Interviewer: A phenylalanine on a helix is the only aromatic residue at this site on our target, a fungal Sm domain-containing protein. The target sequence is: MSEFIGSRISLISKSDIRYVGTLVEINSEASTVSLDNVRSFGTEGRKGGKDEYPPSDVVYEQIVFRGSDVKDLRIEEPVKEKAQPAMPQDPAIIGVSL

The starting antibody Fv, numbered sequentially along each chain, is: VH: EVQLEQSGAELMKPGASVKISCKATGYDVLFVRMEWIKQRPGHSLEWIGEILGFLDDTYYNEKVKGKVTFTADASSNTAYMQLSSLTSEDSAVYYCARLYLSETYWGQGTTLTVSS VL: DIELTQSPATLSVTPGDSVSLSCRASQSVSDDLHWYQQKSHESPRLLIKYADVRMSGIPSRFSGSGSGTDFTLSINSVETEDFGVYFCQQDYGLPITFGGGTKLDIK

Here is the predicted structure of the unmutated complex.
Amino acid sequence: MSEFIGSRISLISKSDIRYVGTLVEINSEASTVSLDNVRSFGTEGRKGGKDEYPPSDVVYEQIVFRGSDVKDLRIEEPVKEKAQPAMPQDPAIIGVSL
Amino acid sequence: EVQLEQSGAELMKPGASVKISCKATGYDVLFVRMEWIKQRPGHSLEWIGEILGFLDDTYYNEKVKGKVTFTADASSNTAYMQLSSLTSEDSAVYYCARLYLSETYWGQGTTLTVSS
Amino acid sequence: DIELTQSPATLSVTPGDSVSLSCRASQSVSDDLHWYQQKSHESPRLLIKYADVRMSGIPSRFSGSGSGTDFTLSINSVETEDFGVYFCQQDYGLPITFGGGTKLDIK
């Protein structure tokens, strides 16, 4: 499963909400999957017009999904977003302690 | 397009074990939650459990704990259900299915007969 | 476990009749109630999802209604191809459960 780390994936939850994000962790022991840079596309008509959730423009830094709540996964085209550390790229920085 | 093809009918003795296969075509078996359902003659459908192979995530109905094991094999794109310690109460048709509801697919069923 | 109780167990009708099939849940399942048709020697076929959303390719004579604990599948002007067994199913909670079925039979 590590071969898929860094891929953009589409995940449909048991609430029929589609999320798209970058796969960063699969934890089989905890039964979780973690995505970075996640956007919700809502239910997209999967609920037949009742209790639909709209898409959101919000990008979440990370969402951890419980595996038991995942219905479906799909590998989107493997377009790796360049990794951006949380700190600025500044040539004056010669060391960081977190 | 999407198809679930199950292994053929099985005639087994009490106490034996059997492994029923469910080959997926049109999608990767690891990435979609697979359900297993039992139907005895004259009875309703009984959910046995599910597997999401991507996470190695399995859930078994309490009524079948210790009797059933789910696996999935990426190289053959096939899910498996193994039943152990067979009794006549295990005689049924067994289905694999995708039950998430944008698109549902059912295998054709595998008839298991457990007879002395 | 969430128990689904279907009634009647058998419904005998003549083609052209309109019928209603009941499914009652032992606790609320919100709208997470789905209807299947199963013909003899066939796998179940999904008719209605989320109580009232008809699947693509399902004739408009099928409709679903209800929420919470009480659900109904309606078939207006039954046709000969509609005979078989109908099951409700919930996936609001685990374990997934099915109702006992309603057999729709020719009078």

How does it sit?

Designer: Heavy-chain loops cover that phenylalanine, target F4, and nearby strands, while the light chain meets a loop around target K50. Every structure and binding outcome here is computed, not measured.

Interviewer: Does heavy-chain R33→T, in CDR-H1, do anything to binding?

Designer: Yes, it is predicted to weaken it greatly. The arginine hydrogen-bonds to the target backbone at G67 and V70, despite the like charge of target K14 nearby. Threonine probably cannot reach that far, and the candidate has no reliable pose.

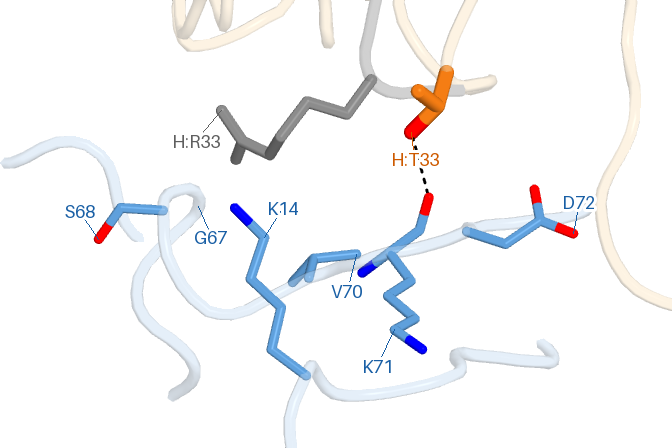
Heavy-chain R33→T near target K14, G67 and V70, with the old side chain gray, the new one orange and target residues blue. Here and below, any dashes link polar atoms that lie close in one sampled model; the text counts only contacts that most of the models share.

Interviewer: Is heavy-chain F31→I in CDR-H1, with G53→N in CDR-H2, deleterious?

Designer: Yes, severely, by prediction. Heavy-chain F31 lies against target F4, L73 and I75 and makes a backbone hydrogen bond with L73, while the glycine only grazes target M1. The candidate finds no dependable placement, and either substitution could be responsible.

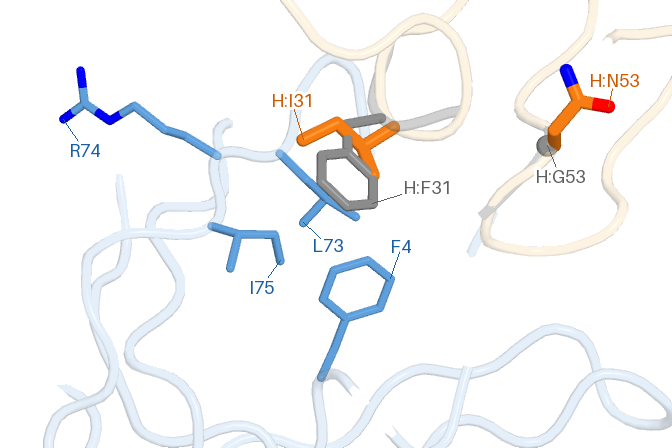
Heavy-chain F31→I and G53→N, with target F4, L73 and I75.

Interviewer: Would you expect heavy-chain F54→Y with L55→Q, both in CDR-H2, to loosen the hold?

Designer: Yes, I expect a far looser hold. Heavy-chain F54 nestles among target M1, F4, I26 and L73, and heavy-chain L55 rests on target G67. Added polarity may suit this greasy surface poorly, but the pose is uncertain and the two effects are inseparable.

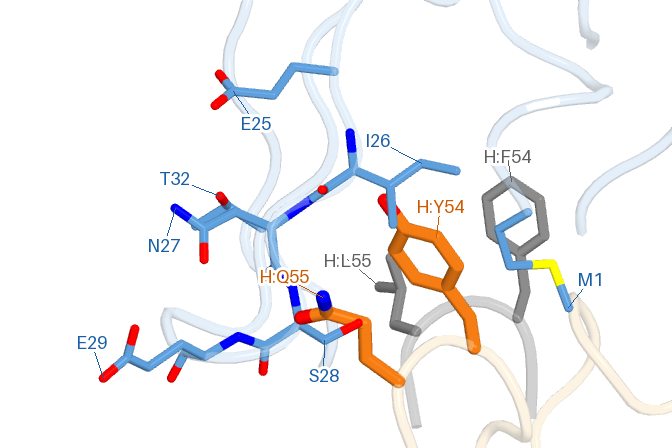
Heavy-chain F54→Y and L55→Q laid onto the earlier design's pose, near target M1, I26 and S28.

Interviewer: Is heavy-chain F31→H alone predicted to bind less well than the working design?

Designer: Yes, weaker binding is predicted. Histidine keeps a ring but is smaller and more polar, presumably a poorer partner for target F4, L73 and I75. No trustworthy pose emerges.

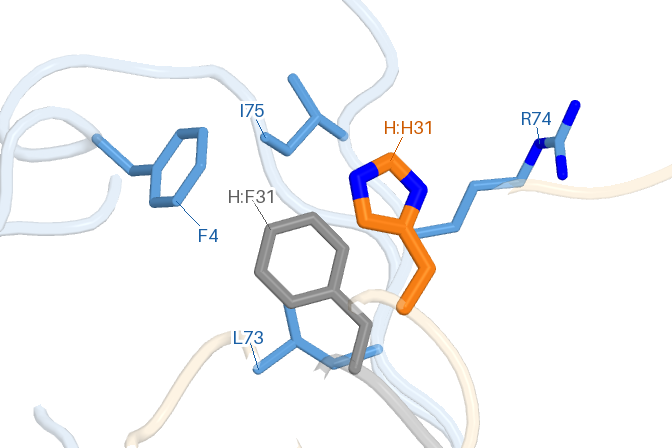
Heavy-chain F31→H beside target F4, L73 and I75.

Interviewer: Does heavy-chain R33→E with G53→W weaken or strengthen the association?

Designer: It weakens the modelled association sharply. Glutamate might complement target K14, but cannot donate arginine's hydrogen bonds, and tryptophan adds bulk where glycine has no side chain. With no settled pose, I cannot divide the blame.

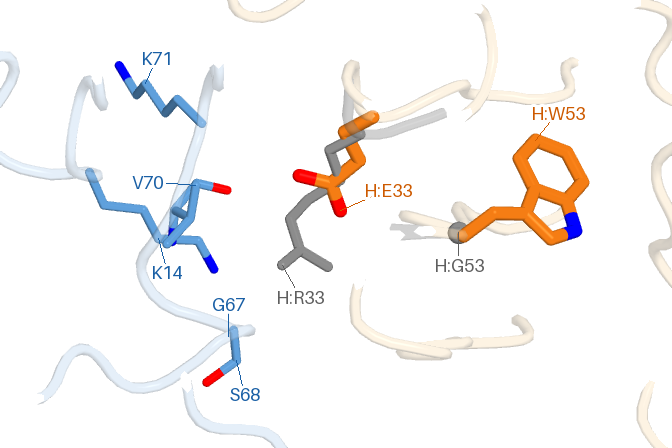
Heavy-chain R33→E and G53→W, with target K14, G67 and V70.

Interviewer: Does heavy-chain D56→P, in CDR-H2, affect binding at all?

Designer: Yes, it greatly strengthens predicted binding and gives us a new working design. The aspartate only brushes target S28, and proline makes no lasting contact, though heavy-chain D57 now meets target S68. Contacts explain little here; proline may stiffen the loop in a useful shape.

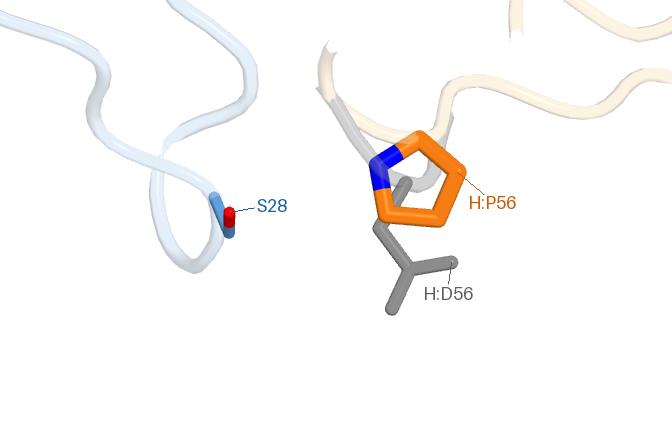
Heavy-chain D56→P near target S28.

Interviewer: Is the neighbouring heavy-chain D57→Y deleterious?

Designer: No, it is predicted to be neutral, so the aspartate stays. Both residues lie against target G67 and S68. Tyrosine loses the hydrogen bond to target S31, perhaps offset by new ones from the heavy-chain P56 backbone to target S31 and from heavy-chain R33 to the backbone of target S68.

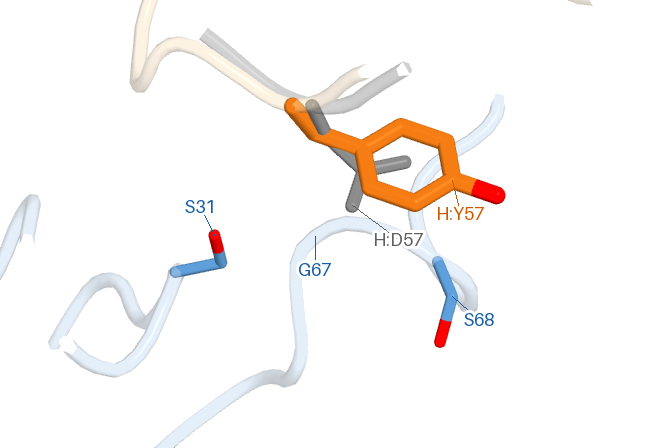
Heavy-chain D57→Y with target S31, G67 and S68.

Interviewer: Would you expect heavy-chain F54→L to loosen the hold?

Designer: No, it tightens the predicted hold and joins the working design. Leucine keeps target I26 and L73, trading M1 and V33 for F4. Heavy-chain F31 adds contact with target R74, and heavy-chain R98 gains a salt bridge with target D72, though heavy-chain D57 loses its bond to target S31. A smaller hydrophobic side chain may let the loops seat better.

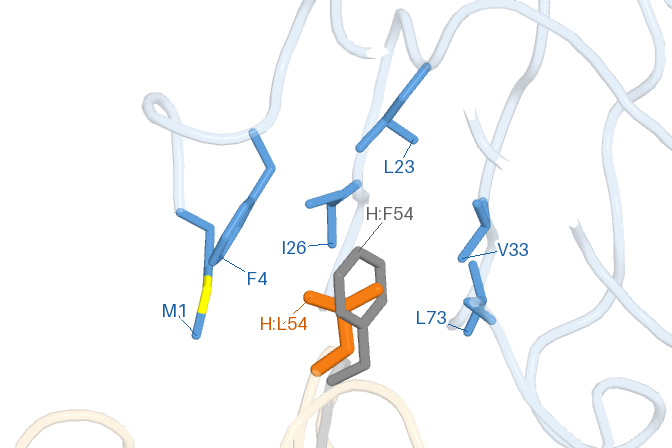
Heavy-chain F54→L among target M1, F4, I26, V33 and L73.

Interviewer: Is heavy-chain Y100→L, in CDR-H3, expected to bind less well than the working design?

Designer: No, comparable binding is expected, and tyrosine remains. Both residues lean on target K71, which suggests that this contact needs no ring.

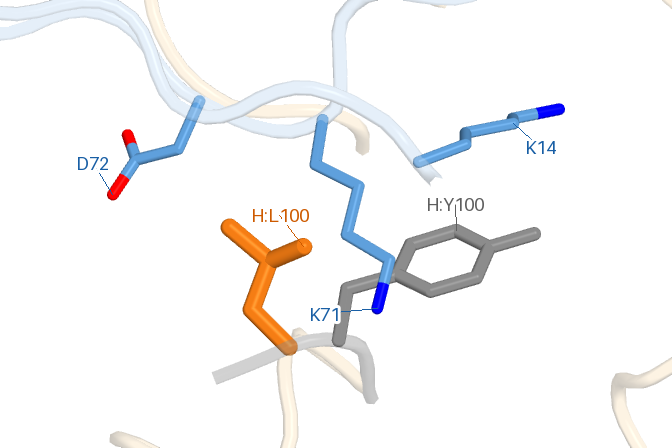
Heavy-chain Y100→L near target K14, K71 and D72.

Interviewer: Does heavy-chain F31→Y with D57→T weaken or strengthen the association?

Designer: It weakens it considerably in the prediction, leaving no credible pose. The added hydroxyl may fit badly among target F4, L73 and I75, but the accompanying threonine could also disturb the contact with target G67 and S68.

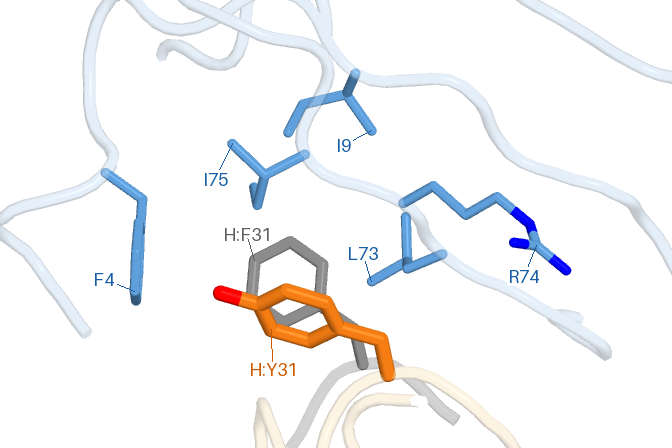
Heavy-chain F31→Y among target F4, I9, L73 and I75.

Interviewer: Does heavy-chain D28→W with R33→V, both in CDR-H1, do anything to binding?

Designer: Not really; the pair is predicted to be neutral and is not kept. Valine touches target K71 but loses arginine's hydrogen bonds, while tryptophan covers target F4 and I75, where aspartate only skims F4. That added packing may compensate, although neither substitution is isolated. Evidently the arginine is replaceable in some settings.

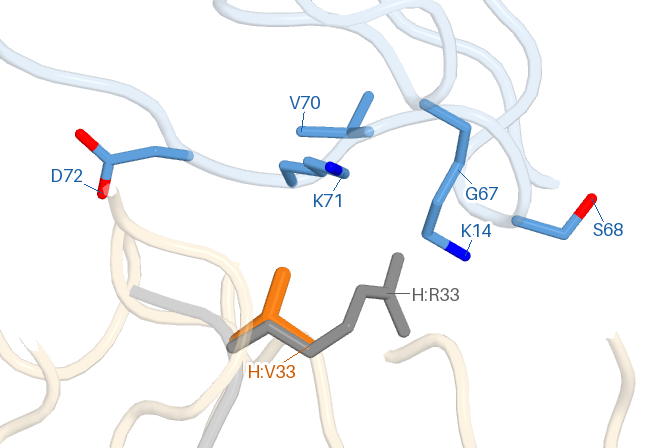
Heavy-chain R33→V near target K14, G67, V70 and K71.

Interviewer: Is heavy-chain L54→N with Y100→P deleterious?

Designer: Yes, the predicted loss is large, and the pose is unresolved. Asparagine would put a polar amide against target F4, I26 and L73, while proline could bend CDR-H3 away from target K71. Either might suffice.

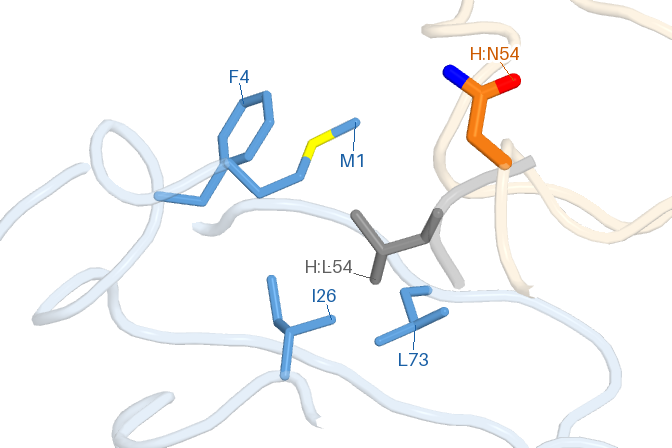
Heavy-chain L54→N laid onto the earlier design's pose, near target F4, I26 and L73.

Interviewer: Would you expect heavy-chain Y100→A with light-chain A51→V, in CDR-L2, to loosen the hold?

Designer: No, the modelled hold is about unchanged, and neither carries forward. Even alanine touches target K71, and neither light-chain residue steadily meets the target. Heavy-chain E50 loses its salt bridge with target K14, and heavy-chain L54 its contact with target L73, without evident cost.

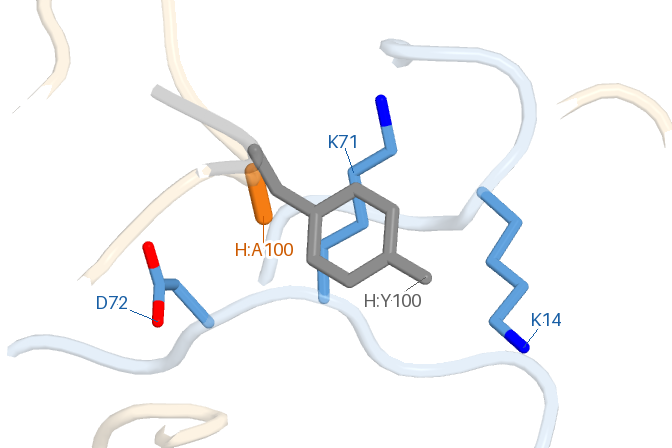
Heavy-chain Y100→A near target K14, K71 and D72.

Interviewer: Is the candidate with heavy-chain L55→I and T58→I, both in CDR-H2, predicted to bind less well than the working design?

Designer: No, better binding is predicted, and both enter the working design. Heavy-chain I55 keeps the backbone hydrogen bond to target S28 and contacts with target S31, V33 and G67, exchanging T32 for the more hydrophobic I26. Heavy-chain D57 regains its bond to target S31. Heavy-chain position 58 has no stable contact before or after, but could shape the loop, so the credit belongs to the pair.

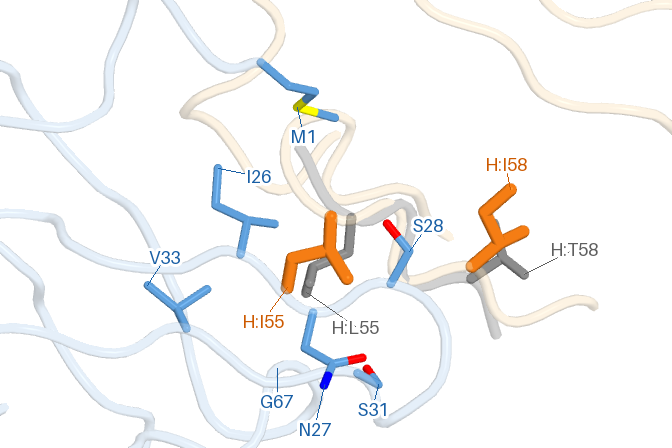
Heavy-chain L55→I and T58→I, with target I26, S28, S31, V33 and G67.

Interviewer: In this background, does heavy-chain Y100→L weaken or strengthen the association?

Designer: It does neither, by prediction, so tyrosine stays. Here tyrosine touches target K14 and K71, with a backbone hydrogen bond to K71, while leucine touches target D72 instead. The position seems to accept either arrangement.

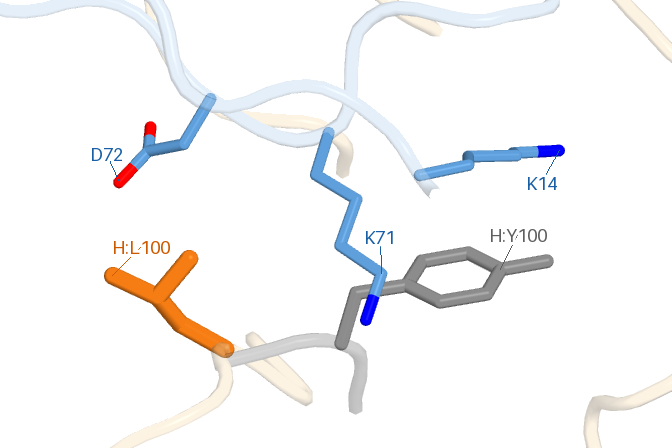
Heavy-chain Y100→L beside target K14, K71 and D72.

Interviewer: Does heavy-chain E50→L, in CDR-H2, do anything to binding?

Designer: Yes, it weakens predicted binding greatly. Glutamate forms a salt bridge with target K14, whereas leucine makes no steady contact. Heavy-chain R33 and I55 also lose target G67, and heavy-chain D57 shifts its hydrogen bond from target S31 to S68. Since the bridge disappears harmlessly in an earlier candidate, the acid may also matter for balancing nearby positive charge and organizing the loops.

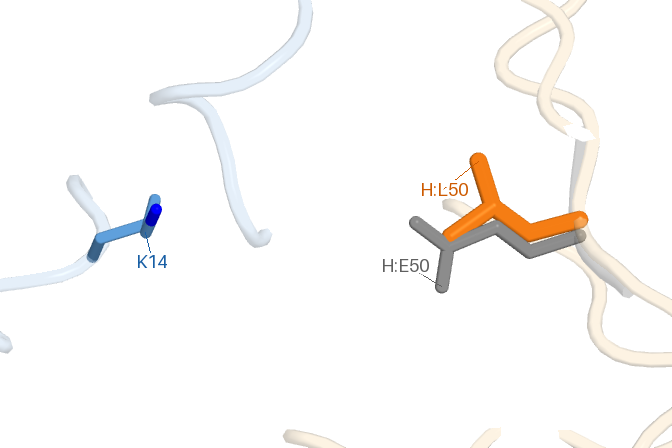
Heavy-chain E50→L near target K14.

Interviewer: Is heavy-chain T104→D, in CDR-H3, deleterious?

Designer: No, it is computed to be neutral and is not adopted. Neither residue steadily touches the target, so the new charge probably has little to act on.

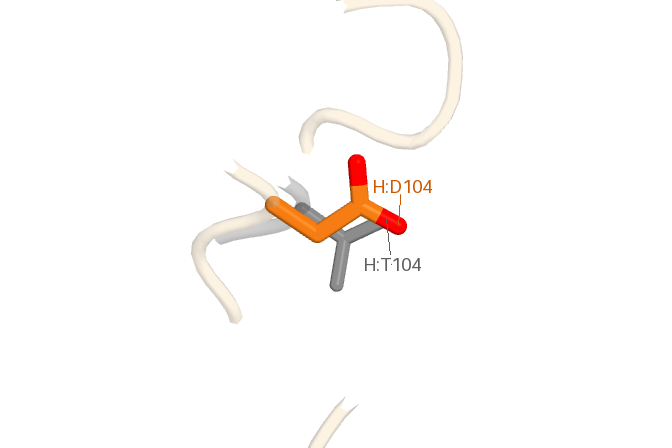
Heavy-chain T104→D, with no target residue close enough to be drawn.

Interviewer: Which design comes out best overall?

Designer: The one carrying heavy-chain F54→L, L55→I, D56→P and T58→I. It has a confidently modelled interface and is predicted to bind far better than the start. Its sequence is: VH: EVQLEQSGAELMKPGASVKISCKATGYDVLFVRMEWIKQRPGHSLEWIGEILGLIPDIYYNEKVKGKVTFTADASSNTAYMQLSSLTSEDSAVYYCARLYLSETYWGQGTTLTVSS VL: DIELTQSPATLSVTPGDSVSLSCRASQSVSDDLHWYQQKSHESPRLLIKYADVRMSGIPSRFSGSGSGTDFTLSINSVETEDFGVYFCQQDYGLPITFGGGTKLDIK

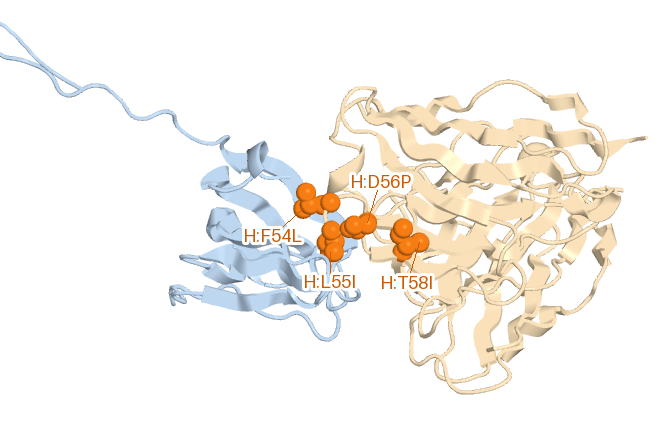
The whole final complex, with the target pale blue, the binder pale orange and side chains that differ from the start as orange spheres.

Interviewer: So what does this target want from a binder?

Designer: The predictions favor hydrophobic cover for target F4, I26, L73 and I75, supplied by phenylalanine at heavy-chain 31 and leucine at 54. They also favor proline at heavy-chain 56, and isoleucines at 55 and 58 as a pair. On the polar side, they favor an acid at heavy-chain 50 facing target K14, and arginine at heavy-chain 33 reaching the target backbone, unless something compensates for its loss. Heavy-chain 57 accepts aspartate or tyrosine, and 100 accepts tyrosine, leucine or alanine. Light-chain Y50 and D52 bond with target D16 and K50, though their importance is untested. The predictions argue against stripping the charge from heavy-chain 50 and against more polar side chains at heavy-chain 31 or 54, although the evidence at 54 comes only from paired substitutions.